# A nanobody against a helix and its neighbouring loops

The surface this nanobody covers has two parts: a helical stretch that mixes basic, aromatic and aliphatic side chains, and an adjoining patch of loops bearing a glutamate. It belongs to the tRNA-uridine aminocarboxypropyltransferase of Paraglaciecola. All structures and effects on binding described here are computed estimates, not measurements.

Target sequence: MTTIKTNKRQICEKCGYPQNTCLCVWVNPITAPLNIIILQHSKEAKHAKNTVKLLALGLKKITVLVGEKPDDWTELAQHVAKQPQDYSLFYPHEQSTSVESISSPELKQRVFPVNHNVIFIDASWRKALKIWHLNPWLQQCNNWHFTNPPDNQYHIRHTSQQDSLSTLESVAYVLEHTHNIDCSQLHALFSKMQQKCFLENYKQ

Starting nanobody: QVQLQESGGGLVQPGGSLRLSCAASGDISSLLGMGWYRQSPGKQRELVATIYDDGDTNHVYSVKGRFTISRENAKNAWYLQMNSLKPEDTGVYYCHAEGEGLRSSWGQGTQVTVSS

Backbone model:
């Protein structure tokens, strides 16, 4: 034992990151006109670089539900079954629709009205596939994918040739596309988290 | 893209067994999982069983205990062992490969007929 006070993993109570990588100065929450719902796999919730934590800091309102199996989401599943037209799921599937096909302002207001519920899955592709198959109620939602997303800015992970967006980037893209929300504060927060993590790894 | 070839279907009596095979070729490295689906006459195609790249499996209730999905990594092949077959298992069986994003592939299907 080095010291009783060497619990040096002191966490900033405001942003939830270690004090040496505190992000509070860059947390400027924005208001979204959509109800953002994240279905987060439990293994992602433990990942230190998970972007859902940043979303919770950068959005004034967000719902994060941790799970995998149908019993983990019973209430949401019941609401979707009652009112499926009020829910959109962003998960690419052969039957999904390009969100970019919703391009006129009139169509955006009809398809993604204020307080529409939008669901994202925060998981590796492998775990997202399991969530999709285990939870058939997800298939009742309007289902969307991205055709022309911006390049991802995830510098901490090696990206594949078919790079996918982080959950934060996906949420920002949807808000920007459907409601022209200025998500620059979310992108800046993400960039700073990555810079702080890079600096910490370099000093080691 | 992944290309899939099913085999092993046929005519069998109730209570009999069949083993379906699905051979995959092409860009297998992006494959996240494999599912077997079936389409009975007059019905929509339905999931039967799934195996993921970590080895976990899921089987629908109507086949649990009778059907077993498995994989043979050395051959890039997946199998559906079907035991205790019933007439209601009759249909066209498809393997379906799931990849990242919109990448997915279907086989052409193999007919399974269970009749006395």
């Amino acid at each position: 034992m080095t010291t009783i006070k060497t619990n040096k993993r002191q966490i900033c109570e405001k942003c939830g990151y270690p004090q040496n990588t505190c992000l509070c100065v860059w947390v400027n929450p924005i208001t979204a006109p959509l109800n953002i719902i994240i279905l987060q796999h439990s293994k992602e919730a433990k990942h230190a670089k998970n972007t859902v934590k940043l979303l919770a800091l950068g959005l004034k309102k967000i719902t994060v539900l941790v799970g995998e199996k149908p019993d983990d989401w019973t209430e949401l599943a019941q609401h979707v079954a009652k009112q499926p037209q009020d829910y959109s799921l962003f998960y690419p599937h052969e039957q999904s629709t390009s969100v970019e096909s919703i391009s006129s302002p009139e169509l955006k207001q009809r398809v993604f009205p204020v307080n529409h519920n939008v669901i994202f899955i925060d998981a590796s592709w492998r775990k997202a596939l399991k969530i999709w198959h285990l939870n058939p109620w997800l298939q009742q939602c309007n289902n969307w994918h991205f055709t022309n997303p911006p390049d991802n800015q995830y510098h901490i992970r090696h990206t594949s040739q078919q790079d996918s967006l982080s959950t934060l980037e996906s949420v920002a893209y949807v808000l920007e596309h459907t409601h022209n929300i200025d998500c620059s504060q979310l992108h800046a927060l993400f960039s700073k988290m990555q810079q702080k993590c890079f600096l910490e790894n370099y000093k080691q | 893209q992944v290309q899939l070839q099913e085999s092993g279907g046929g005519l069998v009596q109730p209570g009999g067994s069949l083993r379906l095979s699905c051979a995959a070729s092409g860009d297998i490295s992006s494959l996240l999982g494999m599912g077997w689906y079936r389409q009975s006459p007059g019905k929509q195609r339905e999931l039967v069983a799934t195996i993921y790249d970590d080895g976990d499996t899921n089987h629908v209730y109507s086949v649990k205990g009778r059907f077993t999905i498995s994989r043979e990594n050395a051959k890039n092949a997946w199998y559906l062992q079907m035991n205790s077959l019933k007439p209601e298992d009759t249909g066209v069986y498809y393997c379906h490969a799931e990849g990242e994003g919109l990448r997915s592939s279907w086989g052409q299907g193999t007919q399974v007929t269970v009749s006395s």

Numbering runs sequentially along each chain and follows no antibody scheme. Every mutation is made in the binder, on the best design so far, called the template.

## CDR1 and CDR2 along the helix

The first design carries D56→N. In the starting template, this CDR2 aspartate forms a salt bridge with target K130. Swapping in asparagine is predicted to leave a much weaker binder, and no reliable pose emerges. The amide has nearly the shape of the carboxylate, so the missing negative charge is the likely cause.

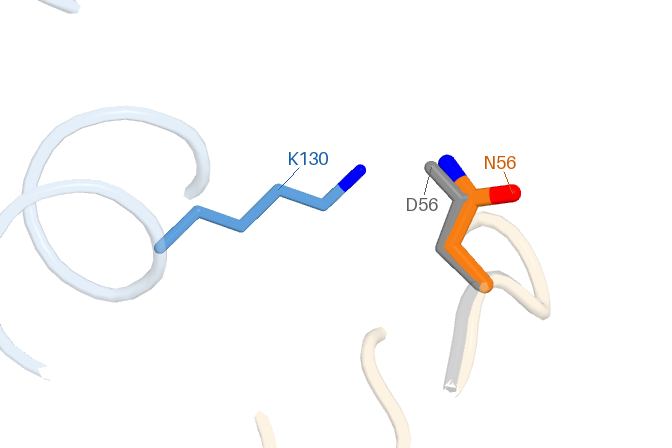
D56→N near target K130, overlaid on the template's pose, with the old side chain gray, the new one orange and the target blue. Dashes in these pictures mark polar contacts in a single prediction; the text counts only contacts that most of the models share.

L32→Y + Y52→R changes a CDR1 leucine that rests against target W125 and a CDR2 tyrosine that lies on target L129 and K130 while hydrogen bonding to H133. Predicted affinity drops sharply. The binder has no dependable placement. Arginine may be unwelcome beside a basic helix, although either mutation could be responsible.

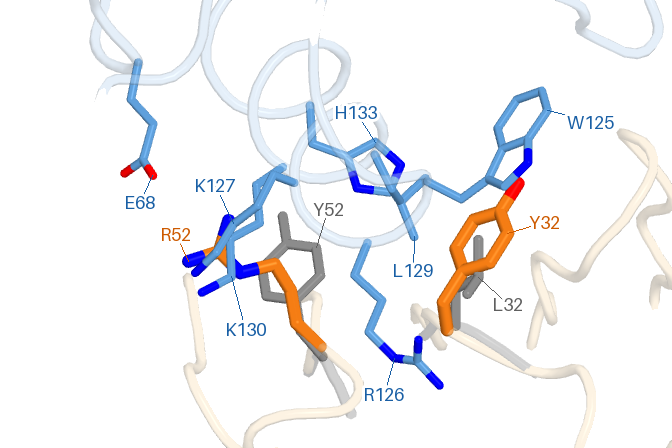
L32→Y + Y52→R on the template's pose, with target W125, R126, L129, K130 and H133.

Y52→K + R103→Y replaces the same tyrosine along with a CDR3 arginine that has no lasting contact with the target. The prediction flags a possible large loss of affinity, and the complex is left uncertain. Lysine would trade a flat ring for a positive charge near target K130, a plausible penalty that cannot be separated from the change at binder position 103.

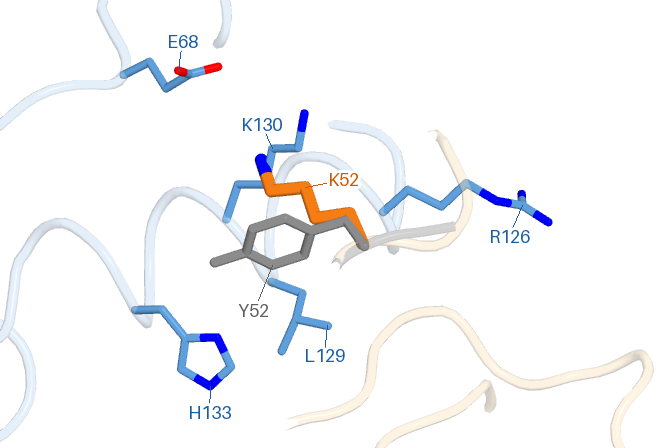
Y52→K on the template's pose, among target R126, L129, K130 and H133.

## Charged sites on the loop and helix

S104→K alters a CDR3 serine that hydrogen bonds to target E94. Against the target, this form is predicted to perform far worse than the template. No convincing pose is found, even though lysine could in principle pair with glutamate. The site probably suits a short hydrogen-bond donor better than a long, charged one.

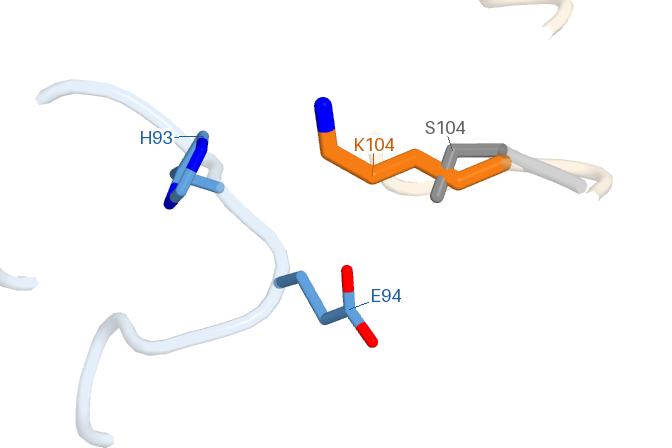
S104→K beside target H93 and E94.

D53→S alters a CDR2 aspartate that makes a salt bridge with target R126. Swapping in serine is expected to give a much stronger binder. S53 only grazes R126, but binder Y52 and D54 now both lie against that arginine, and D54 gives up its salt bridge to target K130. Thinning the cluster of aspartates may let the loop settle more comfortably around R126. This design becomes the template.

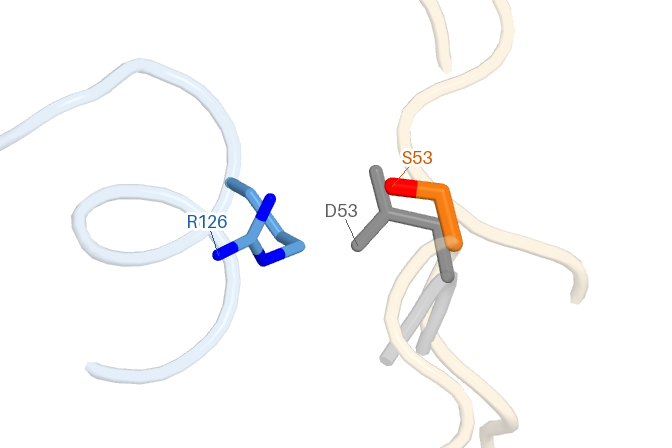
D53→S beside target R126.

## CDR3 and its surroundings

N58→L + E98→T + E100→P + L102→P spans the interface. In the template, N58 of CDR2 just brushes target H133 and L134. In CDR3, E98 meets target L129, E100 meets target W125, and L102 sits against target P92, H93 and H145. Predicted affinity goes up, and all four mutations pass into the template.

L58 now covers target K130, H133 and L134, while T98 retains the L129 contact and P100 lightly touches target P92. P102 keeps the leucine's partners and adds a backbone-to-backbone hydrogen bond with target E94. Elsewhere, binder Y52 gains packing against target H133, and binder L32 loses a contact with target R126. Better nonpolar coverage and a stiffer CDR3 are both reasonable explanations, but no single mutation can take the credit.

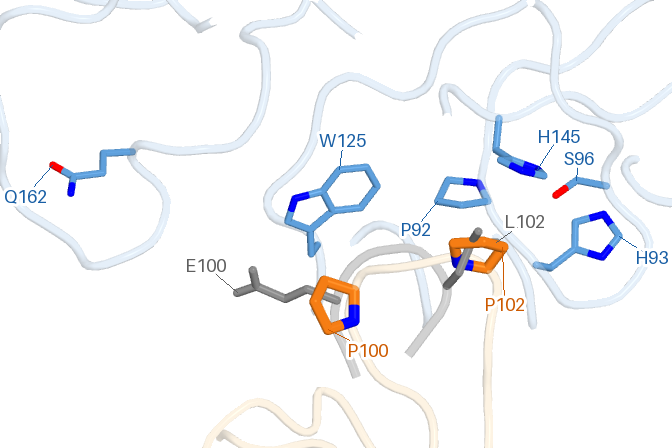
E100→P + L102→P, with target P92, H93, W125 and H145.

D54→N + T98→P + G101→D + P102→R also involves both CDR2 and CDR3. By now D54 lies against target R126 and forms a salt bridge with it. T98 contacts target L129, G101 skims target P92, and P102 occupies the loop patch. A possible large fall in affinity is predicted, with no well-defined binding mode. The neutralized aspartate or a reshaped CDR3 backbone could each account for it.

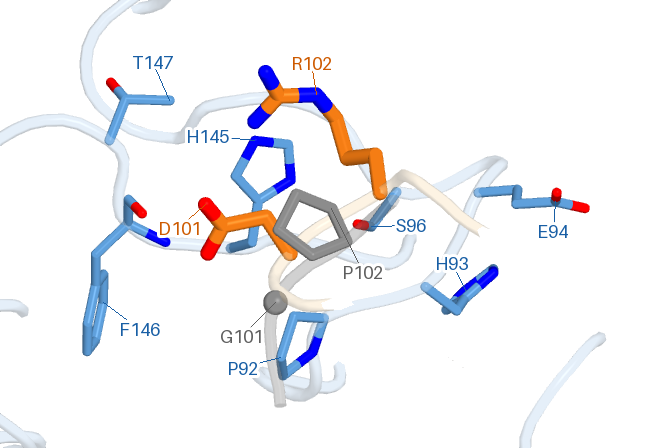
G101→D + P102→R on the template's pose, near target P92, H93, E94 and H145.

G33→V + P102→H changes a CDR1 glycine at the edge of target L129 and the proline seated on target P92, H93 and H145. This form is modelled to bind far worse than the template, and its position cannot be trusted. Valine may crowd a spot suited to glycine, or histidine may loosen the backbone that pairs with target E94.

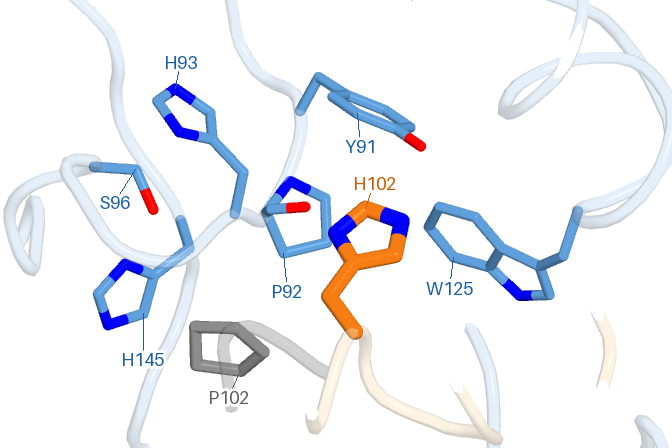
P102→H on the template's pose, with target P92, H93 and H145.

## The helical face from W125 to H133

L32→H + S53→K replaces the leucine on target W125 and the serine that just reaches target R126. Swapping in this pair is predicted to weaken binding greatly. No clear pose remains. Histidine is a more polar partner for the tryptophan, and lysine brings like charge toward the arginine, so both may contribute.

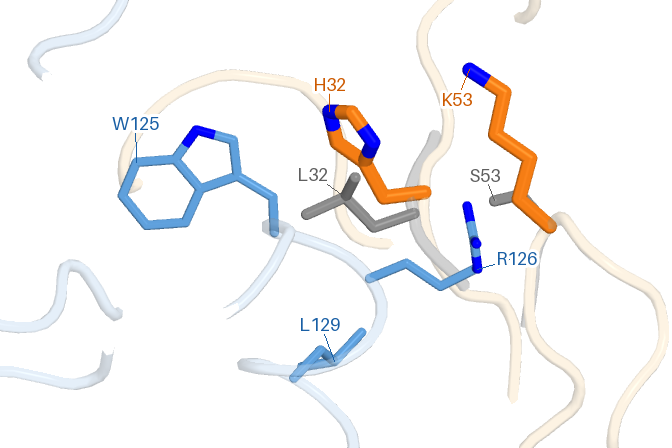
L32→H + S53→K on the template's pose, beside target W125, R126 and L129.

Y52→K + D54→A + D56→W + G101→S changes the tyrosine spanning target R126, L129, K130 and H133, the aspartates paired with R126 and K130, and the glycine near target P92. Predicted affinity falls steeply, and the binder finds no settled orientation. Removing two acids and adding a base presumably spoils the charge match with the helix, though the individual effects are unknown.

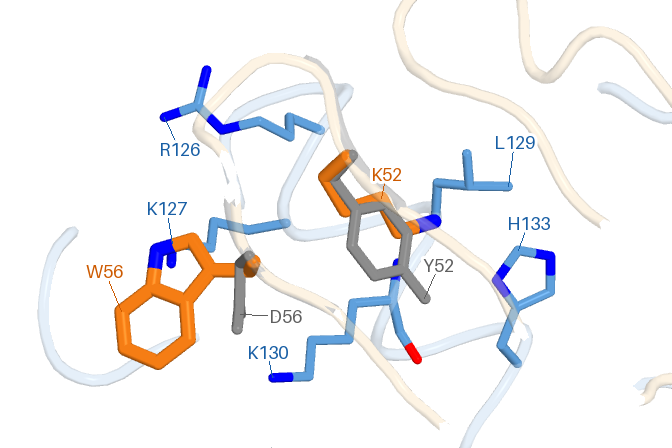
Y52→K + D56→W on the template's pose, with target R126, L129, K130 and H133.

D56→W + S104→R replaces the salt-bridge partner of target K130 and the serine that touches and hydrogen bonds to target E94. The prediction points to a possible severe loss of affinity, without a credible pose. Both positions have already responded poorly to single mutations, which suggests again that an acid suits the first and a small polar residue the second.

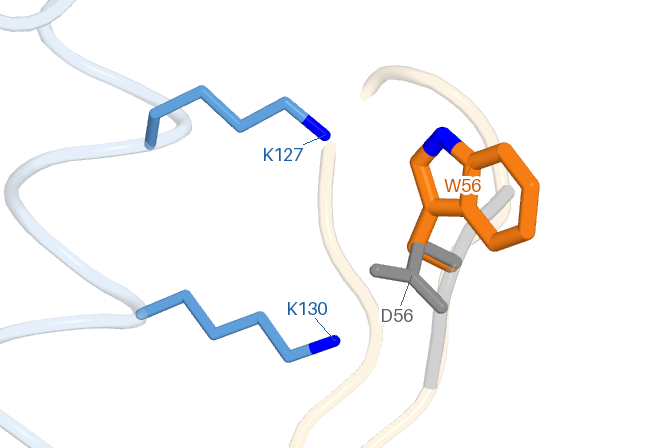
D56→W on the template's pose, near target K127 and K130.

G33→L + Y52→L puts leucine in place of the glycine bordering target L129 and the tyrosine lying across the helix. Against the target, this form is expected to fare far worse than the template. Its contacts cannot be assigned reliably. Leucine offers neither the tyrosine's ring nor its hydroxyl, and extra bulk at binder position 33 may also hurt.

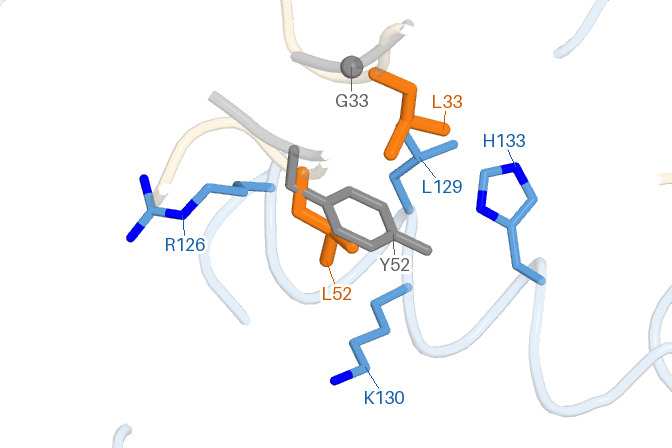
G33→L + Y52→L on the template's pose, with target R126, L129, K130 and H133.

Y52→I changes only the tyrosine, which contacts target R126, L129 and K130 and both touches and hydrogen bonds to H133. Swapping in isoleucine is predicted to leave a far weaker binder. The pose shifts, I52 reaches only R126 and L129, and binder D54 loses its salt bridge to R126. Hydrophobicity alone appears insufficient. The tyrosine's reach and hydroxyl probably hold CDR2 in register, a reading consistent with the designs carrying arginine, lysine or leucine here.

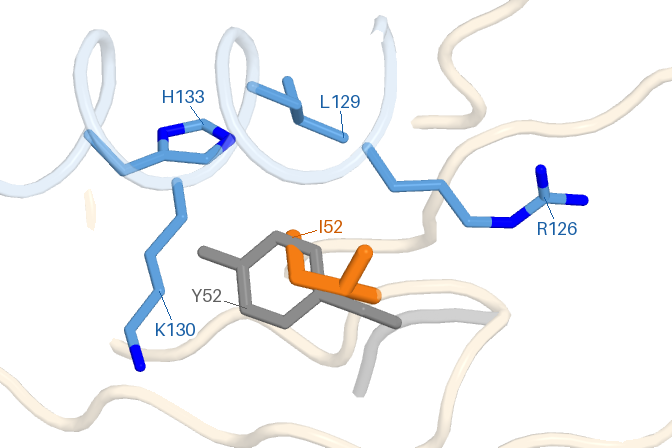
Y52→I among target R126, L129, K130 and H133.

D54→W replaces the aspartate that rests on target R126 and pairs with its charge. Predicted affinity goes down. The tryptophan lies against target W125 and R126, but the salt bridge is gone and binder Y52 no longer packs against R126. The added aromatic surface apparently does not repay those losses.

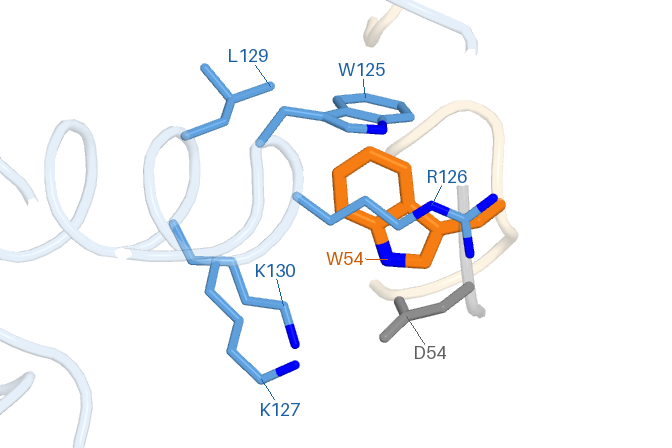
D54→W beside target W125, R126, K127, L129 and K130.

## The margins of CDR1 and CDR3

M34→V + R103→D changes one residue in each of these loops, neither in steady contact with the target. The prediction flags a possible gain in affinity, and both mutations are kept. The new residues make no steady contact either, so direct contacts do not explain the result. An effect on loop shape or overall charge is conceivable.

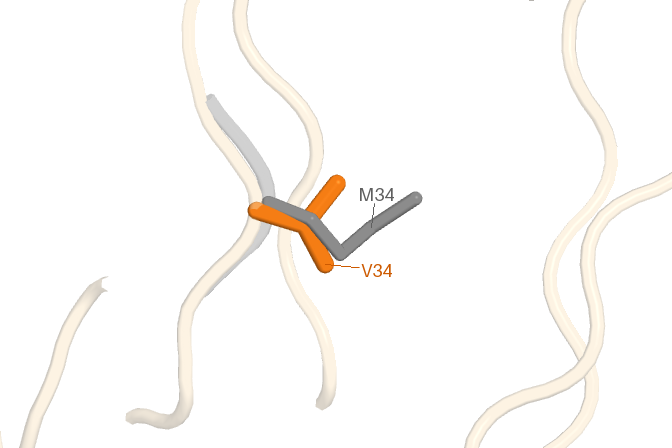
M34→V, with no target residue close enough to be drawn.

## The whole interface

The best design combines M34→V + D53→S + N58→L + E98→T + E100→P + L102→P + R103→D. It is predicted to bind far better than the starting nanobody, and its interface is modelled with confidence.

Final sequence: QVQLQESGGGLVQPGGSLRLSCAASGDISSLLGVGWYRQSPGKQRELVATIYSDGDTLHVYSVKGRFTISRENAKNAWYLQMNSLKPEDTGVYYCHATGPGPDSSWGQGTQVTVSS

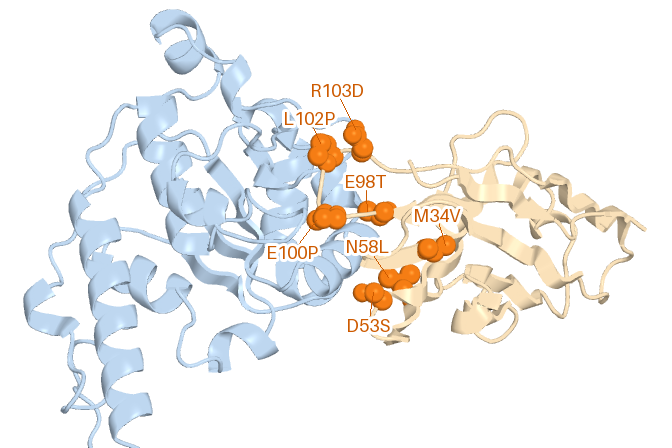
The final complex, with the target pale blue, the binder pale orange and the side chains that differ from the start as orange spheres.

Along the helix, the predictions favor a tyrosine at binder position 52, lying across target L129, K130 and H133 and hydrogen bonding to the histidine. They favor aspartates at 54 and 56 to meet target R126 and K130, but a small, neutral serine at 53, so the placement of acids seems to matter more than their number. Mostly nonpolar contacts surround this centre: binder L32 and P100 on target W125, binder T98 on target L129, binder L47 and T50 on target H133, and binder L58 across target K130, H133 and L134.

At the loop patch, the favored design seats binder P102 against target P92, H93 and H145. Target E94 is held by hydrogen bonds from the binder's P102 backbone, its small S104 and its framework W106.

The predictions argue most directly against replacing binder Y52, removing the charge at 54 or 56, and putting a long basic side chain at 104. Bulk at 33, departures from leucine at 32 and basic residues in CDR2 or at 102 also look unfavorable, though that evidence comes only from combined mutations.